The target is a LysR family transcriptional regulator from Clostridium, possibly just one domain of it. Its binding site spans a helical surface, a neighboring set of strands and a few loop residues.

Target sequence: MNLNQLYYFKTVAKLEHYGKASEVLNISQPSLSYAISSLEDELGTYLFEKQGRNIVITKYGKVFLKYVEDSLEQLELGKKR

The binder is a 122-residue nanobody, which starts as: QVQLQESGGGLVQAGGSLRLSCAASGNIFSILAMGWYRQAPGKEREFVAGIDDYGTTYYADSVKGRFTISRDNAKNTVYLQMNSLKPEDTAVYYCAVFAWLRGPGGGFRGYWGQGTQVTVSS

In silico complex, binder last:
Amino acid sequence: MNLNQLYYFKTVAKLEHYGKASEVLNISQPSLSYAISSLEDELGTYLFEKQGRNIVITKYGKVFLKYVEDSLEQLELGKKR
Amino acid sequence: QVQLQESGGGLVQAGGSLRLSCAASGNIFSILAMGWYRQAPGKEREFVAGIDDYGTTYYADSVKGRFTISRDNAKNTVYLQMNSLKPEDTAVYYCAVFAWLRGPGGGFRGYWGQGTQVTVSS
């Protein structure tokens, strides 16, 4: 698990679209896909699922996102001293 | 579940060509991205080429102009045409497929092939 994976996950969760997220992050979609898959492998569960045509965050993904957002906020506060 | 069938590796002289293929089958709803990674002895696995579901291609700098990635969506197959091969291209090549699975809550997963050896002799 690394900070890039957490920022990538947060961005996919916000935009609910891998293509749009990869564009915003300025990385290739295959690289974004690899990062999210690696994070899911470490967590042992899915973070996203399809509902019809839409991509939605899973129940576990919603819980994990809250911790990711809190953790990233704490790191940002630490940078400010 | 998803199965990957890799083929096309082997031994070739420098300057030669090989074509790798990788077919995905199973309970796939849709494939978001496909690609190739490689790992030489004593080195970490590195990105070679990728292609997304819009057909946009991506290449590592070391292979640009020599390798071409393509996909056949009807067959869920990705190809890597490797031209002007160099001894530095010697590695095990792994197919990677990132896909949504069929079924309730169809999850996103990454799948990796068993790897195929490419050896380029000088």
């Amino acid at each position: 698990m690394n900070l890039n994976q957490l920022y990538y996950f947060k961005t996919v969760a916000k935009l609910e679209h891998y293509g749009k997220a990869s564009e915003v992050l300025n990385i290739s979609q295959p690289s974004l896909s690899y990062a999210i898959s690696s994070l899911e492998d470490e967590l042992g569960t899915y973070l996203f699922e399809k509902q019809g045509r839409n991509i939605v965050i899973t129940k576990y993904g919603k819980v994990f996102l809250k911790y990711v957002e809190d953790s990233l906020e704490q790191l940002e506060l630490g940078k400010k001293r | 579940q998803v199965q990957l069938q890799e083929s096309g590796g082997g031994l070739v002289q420098a300057g030669g060509s090989l074509r790798l293929s990788c077919a995905a089958s199973g309970n796939i709803f849709s494939i978001l991205a496909m690609g190739w990674y490689r790992q030489a002895p004593g080195k970490e696995r590195e990105f070679v080429a990728g292609i997304d579901d819009y057909g946009t291609t991506y290449y590592a700098d070391s292979v640009k102009g020599r390798f071409t990635i393509s996909r056949d969506n009807a067959k869920n197959t990705v190809y890597l045409q490797m031209n002007s091969l160099k001894p530095e291209d010697t590695a095990v090549y792994y197919c990677a497929v990132f896909a949504w699975l069929r079924g309730p809550g169809g999850g996103f997963r990454g799948y990796w092939g068993q790897g195929t050896q490419v050896t380029v002799s000088s």

Numbering runs sequentially along each chain, with no antibody scheme. Every structure and change in binding here is predicted, not measured. Each variant is made from the best design so far and compared with it.

## D53E in CDR2

What happens to binding if D53E is introduced? Predicted binding stays about the same, so D53 is kept. The aspartate hydrogen-bonds to target Q29, whereas the longer glutamate only grazes it. A backbone hydrogen bond between binder G106 and target K50 also disappears. The contacts do not explain why these losses cost so little.

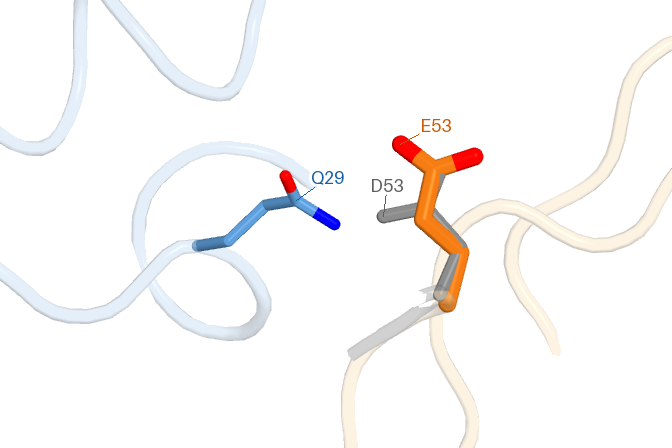
D53E beside target Q29, with the old side chain in gray, the new one in orange and target residues in blue. These views use one predicted model apiece and draw its polar contacts as dashes; the discussion ignores those that don't recur across predictions.

## G107P in CDR3

Is G107P an improvement over the best design so far? Yes, it is a predicted improvement, and it is carried forward. Glycine hardly reaches target Y46 and F48, while the proline ring rests against Y46. Binder G105 also gains a backbone hydrogen bond with target K50. Proline may help both by adding nonpolar surface and by stiffening a glycine-rich loop.

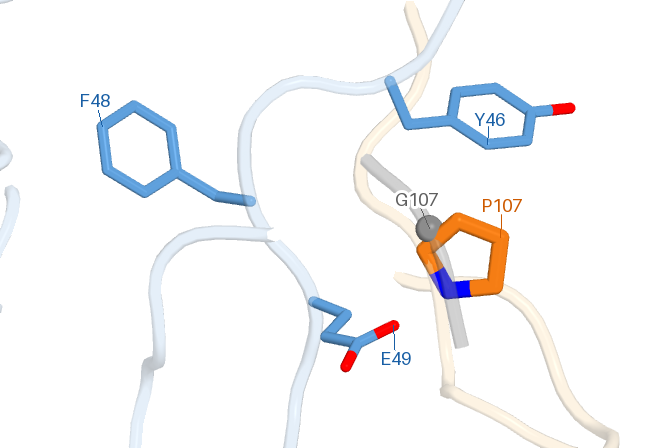
G107P with target Y46, F48 and E49.

## L32I/Y58K in CDR1 and CDR2

Would L32I/Y58K make the binder better? Probably not; it looks far worse. Binder L32 lies against target Y18 and Q29 and makes a backbone hydrogen bond to Q29, while binder Y58 covers target S28 and P30. The variant cannot be placed reliably on the target, and this pair alone does not show which replacement is responsible.

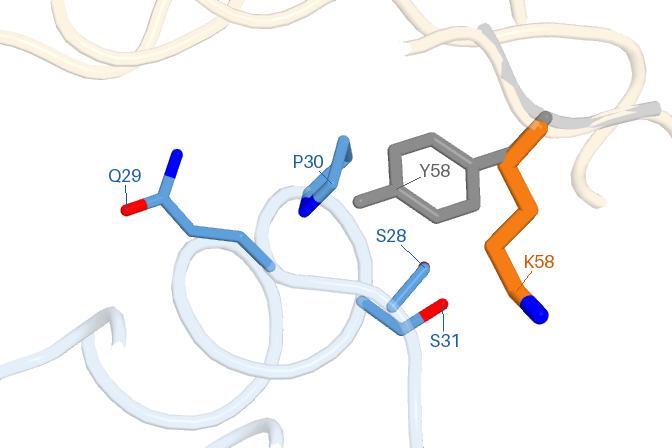
Y58K with target S28, Q29, P30 and S31, the variant laid onto the earlier design's pose.

## F108L in CDR3

What does F108L do to binding? Predicted binding drops sharply. Binder F108 nestles among target Y18, S33, I36 and S37, and its backbone pairs with that of target F48. With leucine, no dependable bound arrangement emerges. Leucine is hydrophobic too, so the site probably needs the size and flat face of the ring.

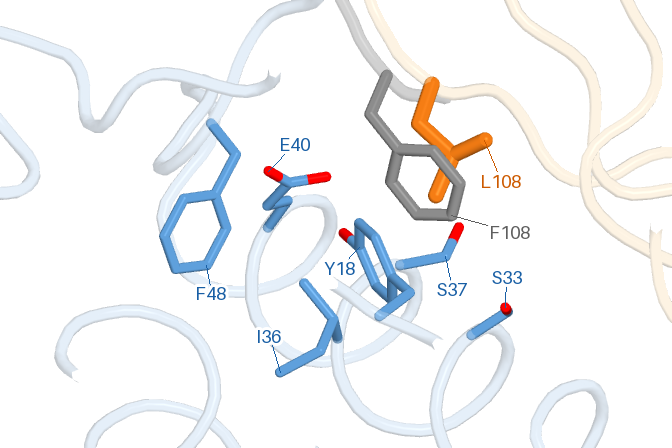
F108L with target Y18, S33, I36, S37, E40 and F48.

## G105K in CDR3

Does G105K improve on the best design so far? No, it is a predicted step backward. The glycine's backbone hydrogen bond with target K50 is lost, and lysine only brushes target E49, K50 and Q51, forming no salt bridge with E49. Glycine may allow a loop shape that a side chain makes harder to reach.

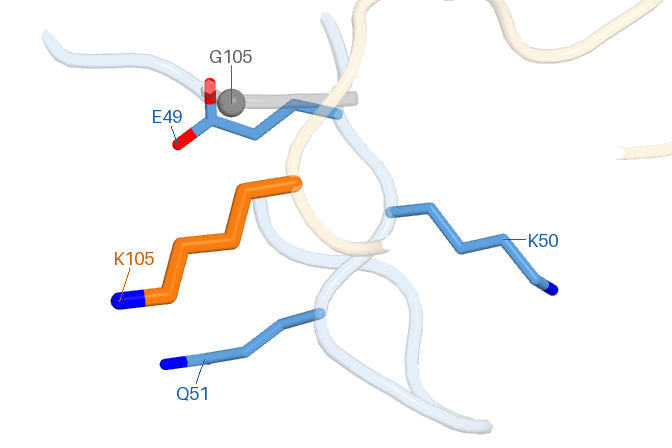
G105K with target E49, K50 and Q51.

## P104G/G105K in CDR3

Would G105K help if joined by P104G? Probably not; the pair looks worse. Binder P104 has no lasting contact with the target, and glycine there only skims target K50 and Q51. Binder K105 again lacks the backbone bond with K50, and binder G110 loses its backbone hydrogen bond to target S37. Any added flexibility appears not to make up for the lysine.

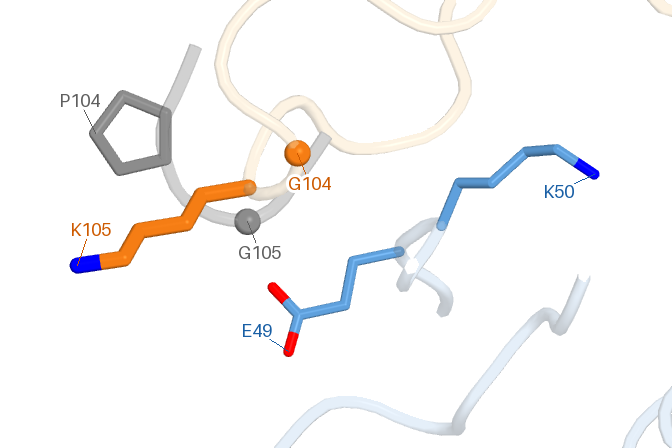
P104G/G105K with target E49 and K50.

## L32I in CDR1

What happens to binding with L32I alone? It is predicted to fall steeply. Leucine's contacts with target Y18 and Q29 give way to an uncertain placement of the binder. Isoleucine is the same size but branches closer to the backbone, which suggests that shape matters here. This replacement is enough to account for the L32I/Y58K result, leaving the effect of Y58K unknown.

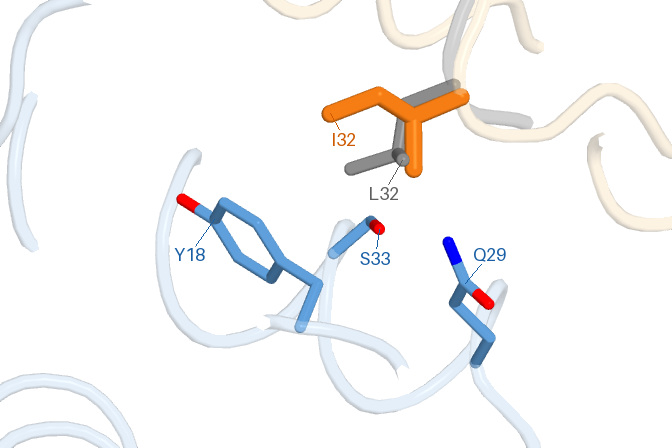
L32I with target Y18, Q29 and S33.

## L32G in CDR1

Is L32G an improvement? No, the prediction is a large step backward, with no trustworthy model of the complex. Glycine removes the side chain that meets target Y18 and Q29 and may also loosen CDR1. Taken with L32I, this suggests that both the bulk and the shape of leucine count.

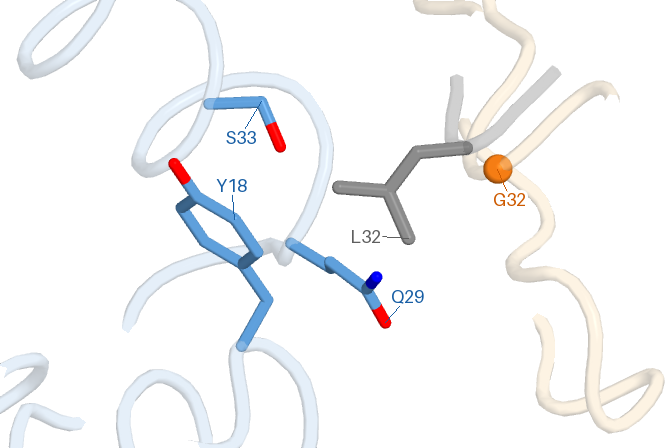
L32G with target Y18, Q29 and S33.

## I51F/P104G in CDR2 and CDR3

Would I51F/P104G make the binder better? Probably, yes, and both replacements join G107P in the best design so far. Either side chain at binder position 51 only grazes target P30. The new G104 makes a glancing contact with target E49, while binder G105 loses its backbone bond with target K50.

These contacts do not explain the gain, and neither replacement can take the credit alone. The G105 bond appears dispensable, so its loss may not be the whole reason G105K fares poorly.

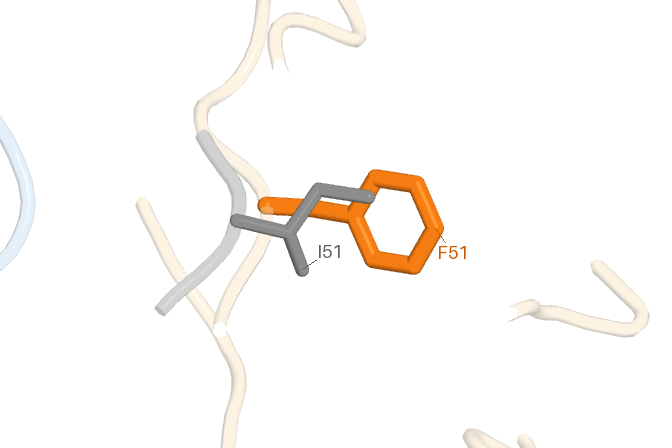
I51F, with no target residue close enough to be drawn.

## F51P/G106S in CDR2 and CDR3

How does binding respond to F51P/G106S? It is expected to decrease greatly. Binder F51 has little contact with target P30, and binder G106 shares a backbone hydrogen bond with target K50. The variant has no reliable placement. Proline could distort the nanobody's own strand, or serine could disturb CDR3, but the two effects are not separated.

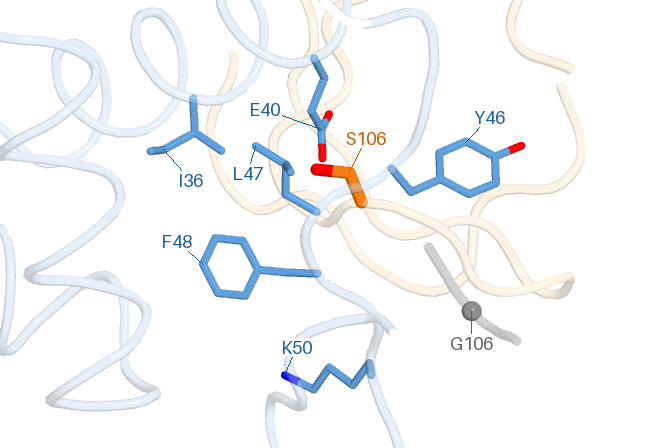
G106S with target residues including Y46, F48 and K50, the variant laid onto the earlier design's pose.

## G106K in CDR3

Does G106K beat the best design so far? Yes, predicted binding improves, and the lysine is kept. It makes the same backbone hydrogen bond with target K50 as glycine, so that bond does not require glycine. The lysine gains no new contact, which leaves the improvement unexplained.

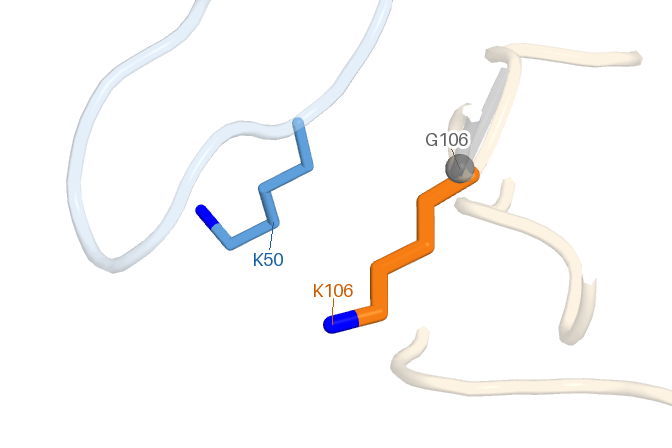
G106K with target K50.

## F98Y/G105S in CDR3

Would F98Y/G105S give a better binder? Probably not; it looks far worse, and its position on the target is uncertain. Binder F98 sits against target S33, Y34 and S37, while binder G105 lightly touches target E49 and K50. The tyrosine hydroxyl might crowd the helix, or serine might restrict the loop. Either or both could be responsible.

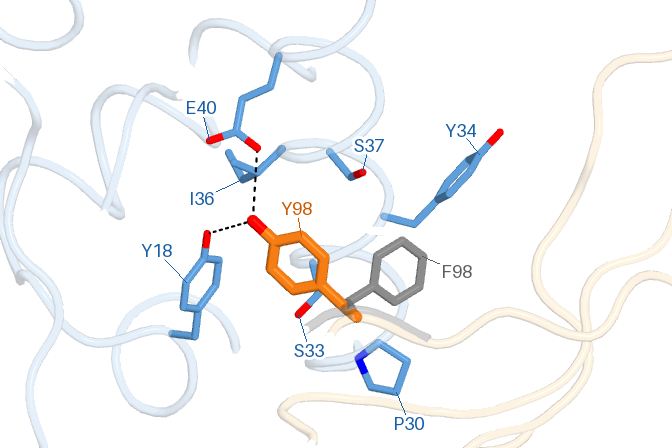
F98Y with target residues including S33, Y34 and S37.

## F108L on the updated design

What happens to binding with F108L now that I51F, P104G and G106K are present? Predicted binding again falls sharply. The phenylalanine contacts target Y18, S33, I36, S37 and E40, with a backbone bond to target F48. Leucine keeps only the contact with Y18, supporting the idea that it cannot fill this space.

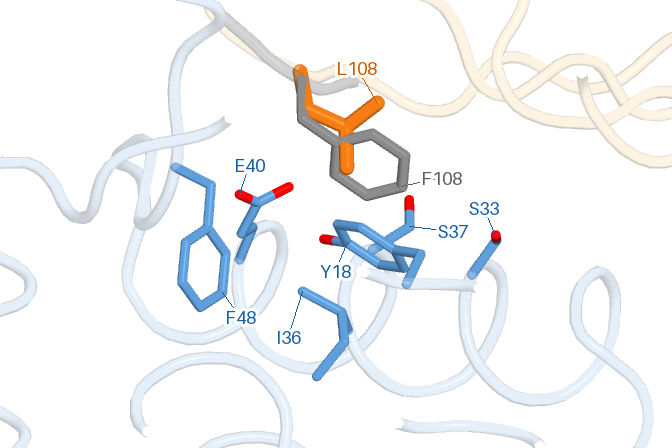
F108L with target Y18, S33, I36, S37, E40 and F48.

## P107G/F108L in CDR3

Is P107G/F108L an improvement? No, it is a large predicted setback. Glycine gives up proline's packing against target Y46, and leucine only brushes target Y18, E40, Y46 and F48. Farther off, binder W100 loses its packing against target Y18 and F48, and binder D53 its hydrogen bond to target Q29.

Binder Y58 gains contact with target Q29, and binder R109 a hydrogen bond to target Y46, but these appear not to compensate. F108L is already very damaging alone, so the share due to P107G is unclear.

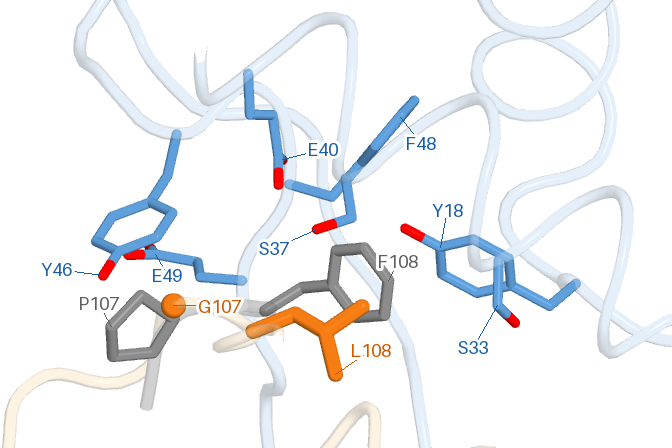
P107G/F108L with target residues including Y18, E40, Y46 and F48.

## W100Q in CDR3

Would W100Q make the binder better? Probably not; it looks far worse. The tryptophan spans target Y18 in a helix and F48, E49, K50 and I55 in the strands. With glutamine, no convincing complex is modelled. A smaller, polar side chain probably cannot cover this broad, partly hydrophobic patch.

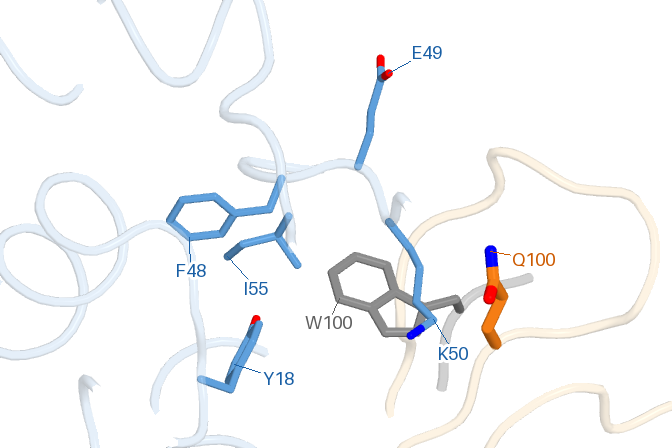
W100Q with target Y18, F48, E49, K50 and I55.

## Y58F in CDR2

What does introducing Y58F do to binding? Predicted binding is essentially unchanged, and Y58 stays. Both rings lie against target S28 and P30, which suggests that the hydroxyl adds little.

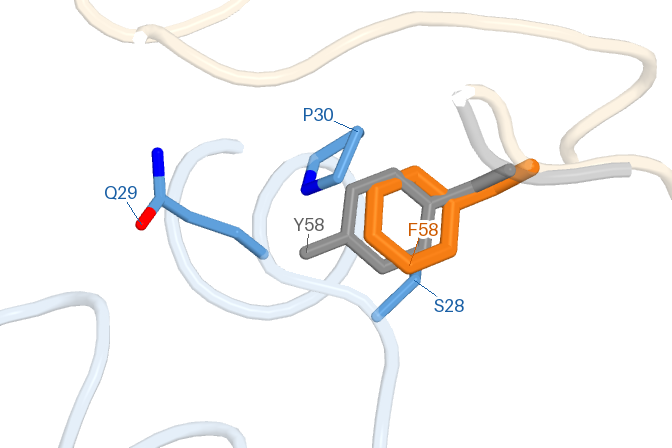
Y58F with target S28, Q29 and P30.

## The resulting design

Which design comes out best? It carries I51F/P104G/G106K/G107P and is predicted to bind far better than the start, with moderate confidence in the modelled interface.

Its sequence is: QVQLQESGGGLVQAGGSLRLSCAASGNIFSILAMGWYRQAPGKEREFVAGFDDYGTTYYADSVKGRFTISRDNAKNTVYLQMNSLKPEDTAVYYCAVFAWLRGGGKPFRGYWGQGTQVTVSS

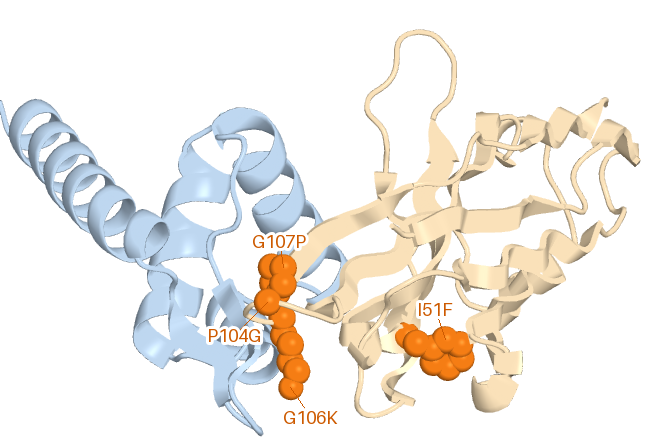
The whole final complex, with the target in pale blue, the binder in pale orange and the side chains that differ from the start as orange spheres.

What does this target want from a binder? The predictions favor large aromatic side chains in CDR3, with W100 across target Y18 and the strands, and F108 between Y18 and the helix bearing S33 to E40. They favor leucine at binder position 32, against target Y18 and Q29, and proline at 107, against target Y46. Binder F98, Y37 and W112 surround target Y34, though none is varied alone. At binder position 58, either tyrosine or phenylalanine serves.

They also favor lysine at binder position 106, whose backbone pairs with target K50, and F51 with G104 as a pair. The replacements to avoid are isoleucine or glycine at 32, glutamine at 100, lysine at 105 and leucine at 108, along with the pairs F51P/G106S and F98Y/G105S. Around target Y18, even one hydrophobic side chain in place of another can carry a large predicted cost.